# Designing a nanobody against a BrnT family toxin

The target, a BrnT family toxin from an Acidobacteriota bacterium: MFRWDESKREKVIAEHGVDFAGIEDVFDDPFGVYYDDFNHSGEEMRYAVIGKTARYGLVILIFSAQGEEIRFITARRAEKWMVKKYERQRKRY

The starting nanobody, numbered sequentially rather than by an antibody scheme: QVQLQESGGGLVQAGGSLRLSCAASGSITNIIKMGWYRQAPGKQREFVAISFDDFTLLAGSVKGRFTISRDNAKNTVYLQMNSLEPEDTAVYYCNVQDDDDYYWGQGTQVTVSA

Predicted complex (target, then binder):
Amino acid sequence: MFRWDESKREKVIAEHGVDFAGIEDVFDDPFGVYYDDFNHSGEEMRYAVIGKTARYGLVILIFSAQGEEIRFITARRAEKWMVKKYERQRKRY
Amino acid sequence: QVQLQESGGGLVQAGGSLRLSCAASGSITNIIKMGWYRQAPGKQREFVAISFDDFTLLAGSVKGRFTISRDNAKNTVYLQMNSLEPEDTAVYYCNVQDDDDYYWGQGTQVTVSA
């Protein structure tokens, strides 16, 4: 299940132009690039995925997870280096 | 260099079960993600399930019927497929992310007959 804080969702829209509700399909991307242990700032383990979304193209999503629950922390469109990393993997297959 | 060995595919009647396995070996650094994707003829490769760290995610179309599990000591991921339907017929691919490197298996055919 996907969850997020509504006030954080509004902040991310304002700051990054990306709506959490519009990027759940990032997890469907077979070429998504995952990172663990990303950007520790508290007690909770954070992860990242760089993947394609229908609404925004390539995004990076920072999330936490426990069991089958995924909580969105922040998101933005992919930076140039992320695009290069993603495209390298996609071109290999 | 990571090598993937998939097994467990085959022909089964609707309602049956199969268990796929994918074992990773070779020069493994840090396996972050192990997962399963599938591709039916004429269709795009689609997400089935992933396991990373201590959590899992399954596609909505297989939730409740499929289970993904992982044996970290053996670097092996399993896909238990129950209540199989003809629509599950596809080549199933194992995918592994080891650090910054990505590996795909050769695929194993699953055929579900009515």

All structures and binding effects here were computed, not measured, and may be mistaken.

## 1. p.Gln97Glu

The binder was modified through p.Gln97Glu, and its predicted affinity fell sharply. In the starting design, Gln97 of CDR3 lay against the target's Tyr34 and hydrogen-bonded to its backbone. The variant could not be placed reliably on the target, so its contacts were unknown. Glutamate resembles glutamine in shape, but its charged side chain cannot donate a hydrogen bond, which may have made it a poor partner for that backbone. The starting design was retained.

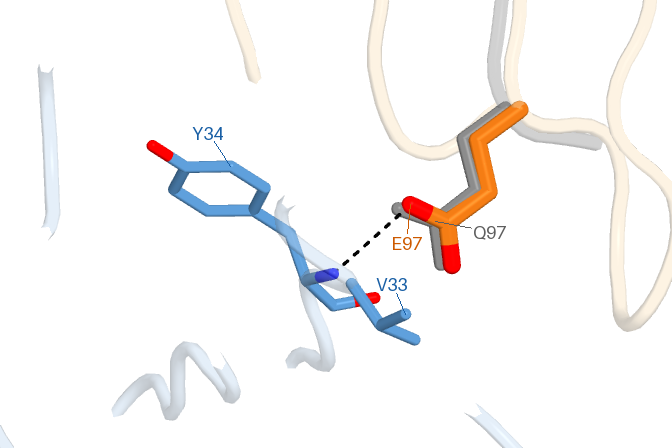
The p.Gln97Glu site with target Val33 and Tyr34, showing the old side chain in gray, the new one in orange and target residues in blue. Dashes in these pictures mark polar contacts in a single prediction; the discussion ignores those that don't recur across predictions.

## 2. p.Lys33Asn and p.Tyr102Met

If edited by p.Lys33Asn and p.Tyr102Met, the binder was predicted to bind far less strongly. Lys33 in CDR1 had rested on the target's Tyr34, and Tyr102 in CDR3 on the target's Val33 and Gln89. No dependable model of the new complex emerged. Shortening one side chain and removing the other's ring could each have cost packing, but their effects could not be separated. Neither mutation was kept.

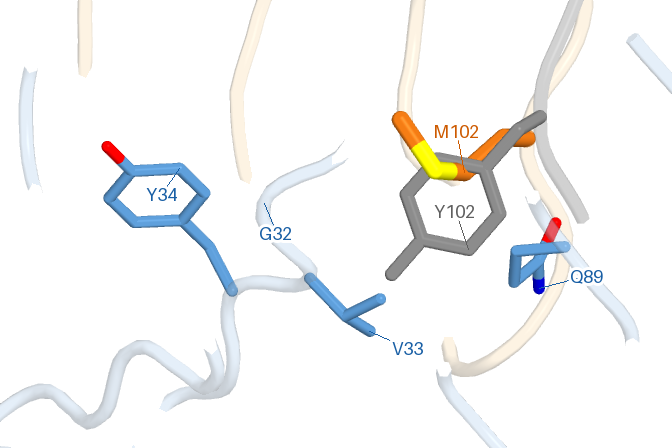
The p.Tyr102Met site with target Gly32, Val33, Tyr34 and Gln89.

## 3. p.Asn30Arg and p.Asp54Thr

The affinity of the variant carrying p.Asn30Arg and p.Asp54Thr was estimated to be higher than that of the starting design. In CDR1, Asn30 had only grazed the target's Asp36, whereas the longer, positively charged Arg30 formed salt bridges with target Asp36 and Asp37. In CDR2, Asp54 had scarcely reached the target's Gly67. Its replacement, Thr54, hydrogen-bonded to target Tyr47 and the backbone of Ala65, and bonded backbone to backbone with Gly67, while the binder's Asp53 let go of Tyr47.

Either mutation, or both, could have supplied the gain. Both were carried forward in the best design so far.

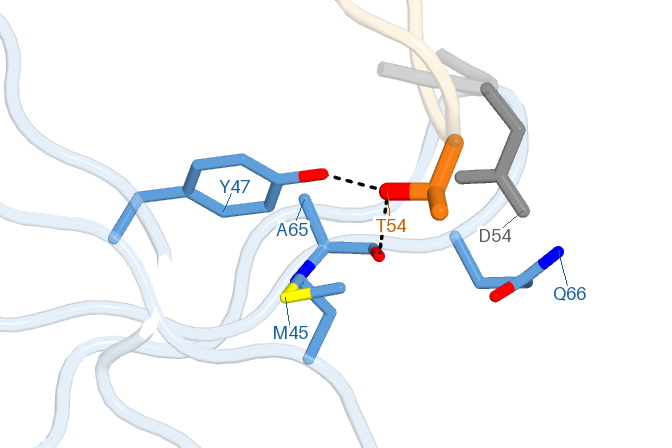
The p.Asp54Thr site with target Met45, Tyr47, Ala65 and Gln66.

## 4. p.Lys33Tyr

The prediction was that p.Lys33Tyr greatly weakened binding. The binder's Lys33 had lain against target Tyr34, and with tyrosine in its place no trustworthy arrangement of the complex was found. This time the change at position 33 stood alone, suggesting that lysine's flexible chain or its charge supplied something a rigid ring could not. Lys33 stayed.

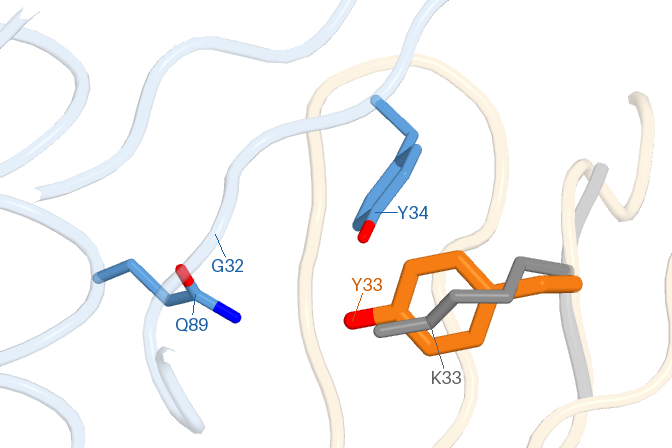
The p.Lys33Tyr site with target Gly32, Tyr34 and Gln89.

## 5. p.Phe52Tyr

Given p.Phe52Tyr, the variant was expected to fall short of the best design so far in binding. Phe52 in CDR2 had touched both Tyr34 and Tyr47 of the target, but Tyr52 kept only Tyr34. The binder's Phe55 also lost contact with target Gln66. The added hydroxyl may have been too bulky or too polar for this aromatic site, and new contacts between binder Tyr102 and target Gly32 did not compensate. The mutation was dropped.

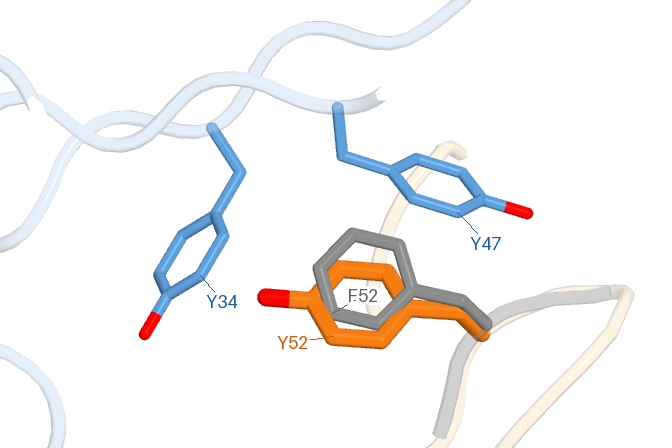
The p.Phe52Tyr site with target Tyr34 and Tyr47.

## 6. p.Ile32Ala

Once p.Ile32Ala was introduced, the modelled interaction persisted at about the same strength. Ile32 in CDR1 had only brushed the target's Tyr34 and Asp36, and alanine made no lasting contact, so there was probably little to lose in this design. Elsewhere, losses such as the salt bridge from binder Arg30 to target Asp36 came with gains such as a hydrogen bond from binder Asp53 to target Tyr47. Ile32 was retained.

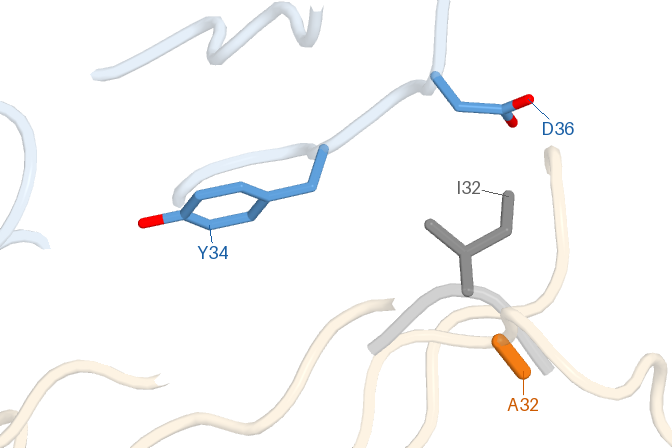
The p.Ile32Ala site with target Tyr34 and Asp36.

## 7. p.Asp100Trp

The binder was altered through p.Asp100Trp, and its computed affinity fell. Asp100 in CDR3 had formed a salt bridge with the target's Lys85. Tryptophan lay against that lysine and target Tyr35 but offered no opposite charge, and the binder's Thr54 lost its hydrogen bond to target Tyr47. The extra nonpolar surface apparently did not repay these polar losses, and Asp100 stayed.

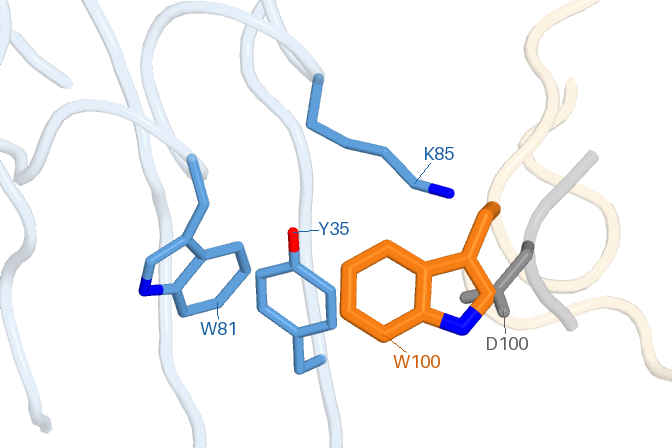
The p.Asp100Trp site with target Tyr35, Trp81 and Lys85.

## 8. p.Thr56His

If edited by p.Thr56His, the binder was expected to bind about as strongly as before. Thr56 in CDR2 had bonded through its backbone to the backbone of target Gly67, and His56 did the same. Such a hydrogen bond uses no side-chain atoms, which probably explained the tolerance. The binder's Thr54 lost its bond to the backbone of target Ala65 at no evident cost. The mutation was not carried forward.

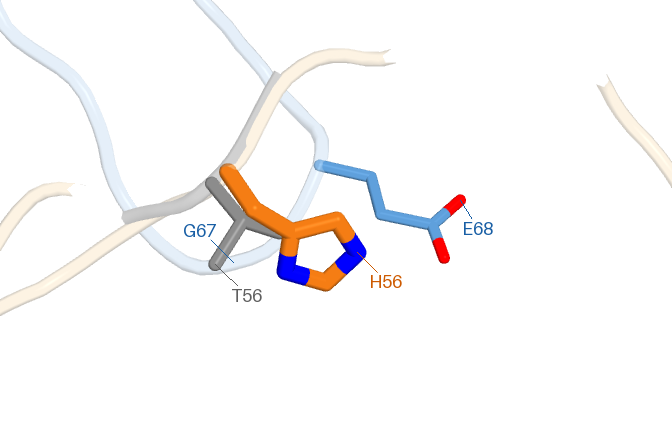
The p.Thr56His site with target Gly67 and Glu68.

## 9. p.Gln97Val

The p.Gln97Val variant's affinity was estimated to be far lower than that of the best design so far. Valine, short and nonpolar, kept neither glutamine's packing against target Tyr34 nor its hydrogen bond to that residue's backbone. The binder's Tyr102 picked up a bond to the same backbone, while its Thr54 lost one to target Tyr47. A bond supplied from elsewhere thus seemed a poor substitute for direct contact from position 97. The mutation was discarded.

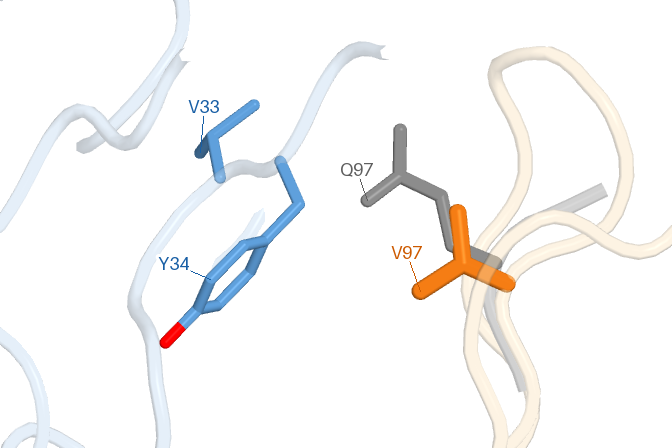
The p.Gln97Val site with target Val33 and Tyr34.

## 10. p.Gln97Asn

The calculations suggested that p.Gln97Asn strengthened binding. Asparagine carries the same amide as glutamine on a chain one carbon shorter, and it preserved both the packing against target Tyr34 and the hydrogen bond to its backbone. The gains appeared in CDR1, where Arg30 now met target Phe38 and Ile32 met target Tyr35 and Tyr47, although framework Arg45 lost its contacts with target Tyr93.

The shorter amide may have let the binder settle more snugly while keeping a hydrogen-bond donor that glutamate and valine lacked. Asn97 joined Arg30 and Thr54 in the best design so far.

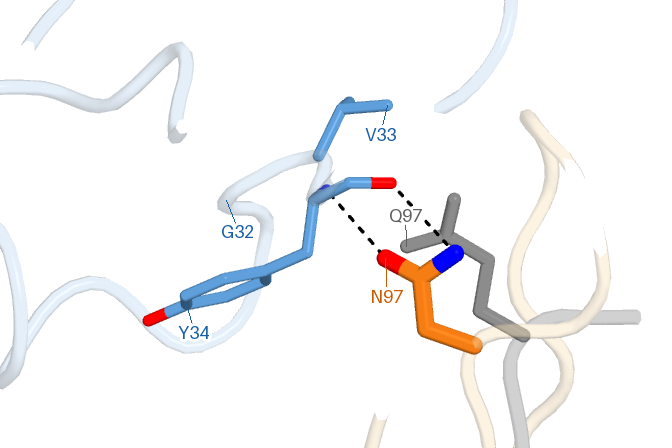
The p.Gln97Asn site with target Gly32, Val33 and Tyr34.

## 11. p.Arg30Trp and p.Thr54Leu

Given p.Arg30Trp and p.Thr54Leu, the variant was expected to fall far short of the best design so far. The binder's Arg30 had paired with target Asp36 and leaned on Phe38, but Trp30 made only glancing contact with Asp36. The binder's Leu54 touched target Gly67 without any of threonine's hydrogen bonds to Tyr47, Ala65 and Gly67. Losing polar partners at both sites plausibly caused the decline, though the share of each was unknown. Neither mutation was kept.

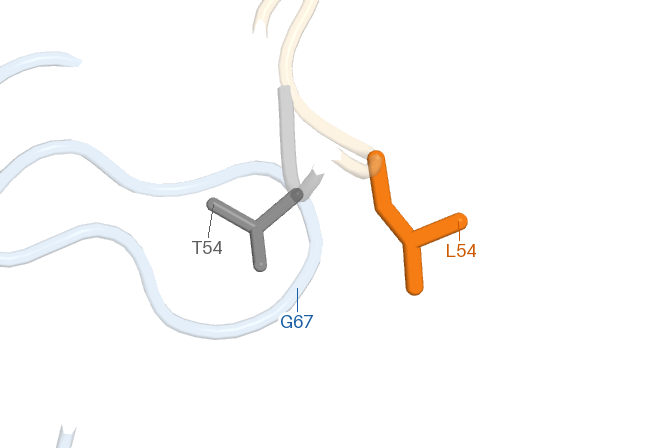
The p.Thr54Leu site with target Gly67, with the old binder laid onto the new pose.

## 12. p.Ile50Tyr

Once p.Ile50Tyr was introduced, the predicted interaction weakened greatly. Ile50 in CDR2 had lightly touched the target's Phe27 and Tyr34, and tyrosine made fuller contact with Phe27. However, the binder's Thr54 lost its hydrogen bonds to target Tyr47, Ala65 and Gly67. The larger ring may have displaced the loop, gaining a local contact at the expense of a whole network. Ile50 stayed.

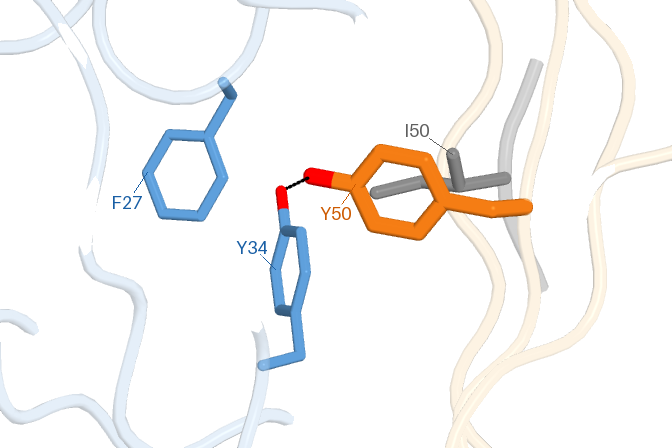
The p.Ile50Tyr site with target Phe27 and Tyr34.

## 13. p.Ile32Phe

The binder was changed through p.Ile32Phe, and its modelled affinity declined. By this stage its Ile32 sat against target Tyr34, Tyr35, Asp36 and Tyr47. Phenylalanine touched the same residues, so the local contacts did not explain the result. In CDR2, however, Thr54 lost its hydrogen bond to target Tyr47, and Phe55 exchanged target Tyr47 and Phe63 for Glu68 and Glu69. Added bulk in one loop may therefore have disturbed its neighbour. The mutation was dropped.

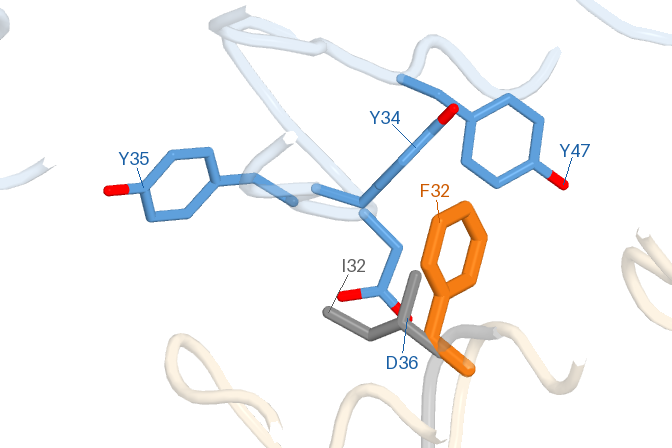
The p.Ile32Phe site with target Tyr34, Tyr35, Asp36 and Tyr47.

## 14. p.Asn95His and p.Asp101Tyr

If edited by p.Asn95His and p.Asp101Tyr, both in CDR3, the binder was predicted to bind much less strongly. Position 95 merely traded a faint contact with target Pro30 for one with Gly32. The binder's Asp101 had made a hydrogen bond to target Gln89 and a salt bridge with Arg92, both of which tyrosine only skimmed. Binder Asp100 also lost some contact with target Lys85. Removing the acid at 101 was a plausible cause, but harm from the histidine could not be excluded. Both mutations were discarded.

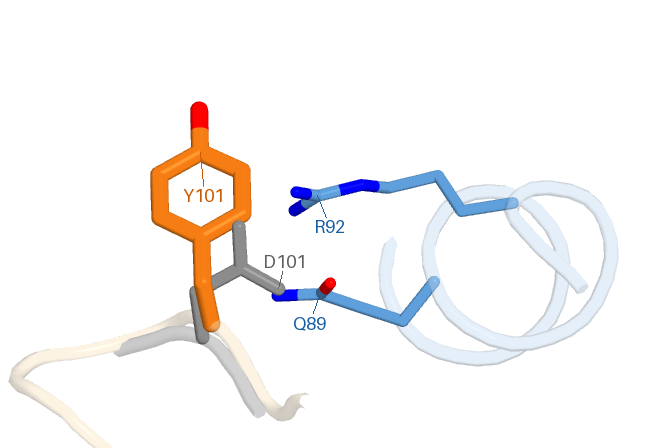
The p.Asp101Tyr site with target Gln89 and Arg92.

## 15. p.Phe52Met

The p.Phe52Met variant's affinity was estimated to be much higher than that of the best design so far. Like phenylalanine, and unlike tyrosine, methionine contacted both Tyr34 and Tyr47 of the target. Nearby, binder Ile50 settled against target Tyr34 and the backbone of binder Thr54 gained a hydrogen bond to target Tyr47. The binder's Ile32 and Phe55 gave up contacts with target Tyr47 and Gly67, respectively.

A slender, flexible, nonpolar chain may have fitted against the two tyrosines better than either ring did, letting CDR2 seat more closely. Met52 was carried forward.

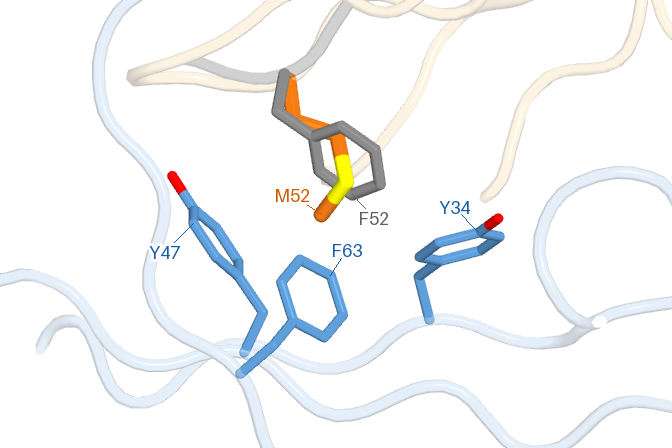
The p.Phe52Met site with target Tyr34, Tyr47 and Phe63.

## 16. p.Asn97Tyr and p.Asp100Leu

The prediction was that p.Asn97Tyr and p.Asp100Leu together weakened binding severely. The binder's Tyr97 still touched target Tyr34 but lacked asparagine's bond to its backbone. The binder's Leu100 kept a backbone hydrogen bond to target Gln89, while losing aspartate's salt bridge with Lys85 and its packing against Tyr35 and Lys85. Both losses echoed earlier single mutations, so both may have contributed. Neither mutation was kept.

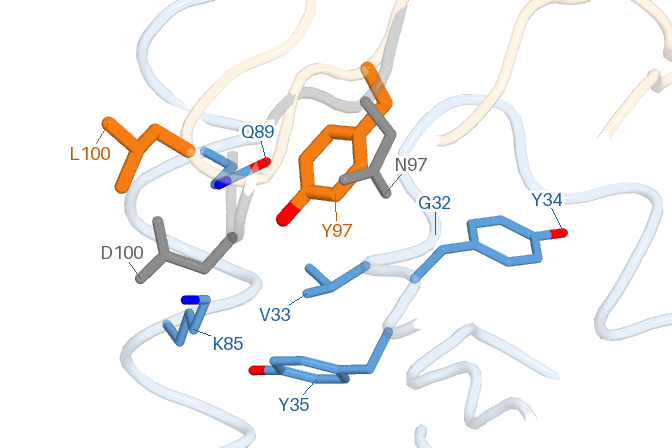
The p.Asp100Leu and p.Asn97Tyr sites with target Gly32, Val33, Tyr34, Tyr35, Lys85 and Gln89.

## The final design and what the predictions favored

The best design overall was variant 15, which combined p.Asn30Arg, p.Phe52Met, p.Asp54Thr and p.Gln97Asn. It was predicted to bind far better than the starting nanobody, with a confidently modelled interface.

Its sequence: QVQLQESGGGLVQAGGSLRLSCAASGSITRIIKMGWYRQAPGKQREFVAISMDTFTLLAGSVKGRFTISRDNAKNTVYLQMNSLEPEDTAVYYCNVNDDDDYYWGQGTQVTVSA

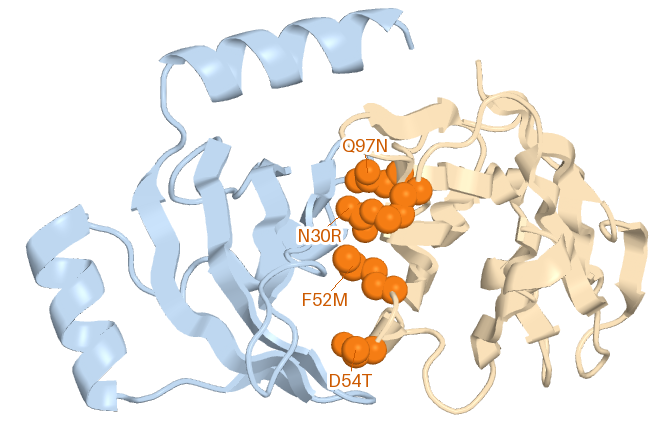
The whole final complex, with the target in pale blue, the binder in pale orange and the side chains that differ from the start as orange spheres.

The predictions favored a binder built around the target's Tyr34 and Tyr47. Binder position 97 did best with a neutral amide bonded to the target backbone, preferably asparagine, and position 52 with flexible, nonpolar methionine. Lysine was preferred at 33, and isoleucine over an aromatic ring at 32 and 50. The binder's small, polar Thr54 appeared to anchor CDR2, since every variant that lost its hydrogen bond to target Tyr47 fared worse.

Around this centre, the models favored complementary charges, pairing binder Arg30, Asp100 and Asp101 with target Asp36, Lys85 and Arg92, respectively. The binder's Phe55, Leu57, Tyr102 and Trp104 supplied further packing, though none was mutated alone. Position 56, which bonded through its backbone, tolerated histidine.

The changes to avoid, according to these predictions, were placing an acid at binder position 97, replacing salt-bridging or hydrogen-bonding side chains with hydrophobic ones, and adding aromatic bulk near the target's Tyr34.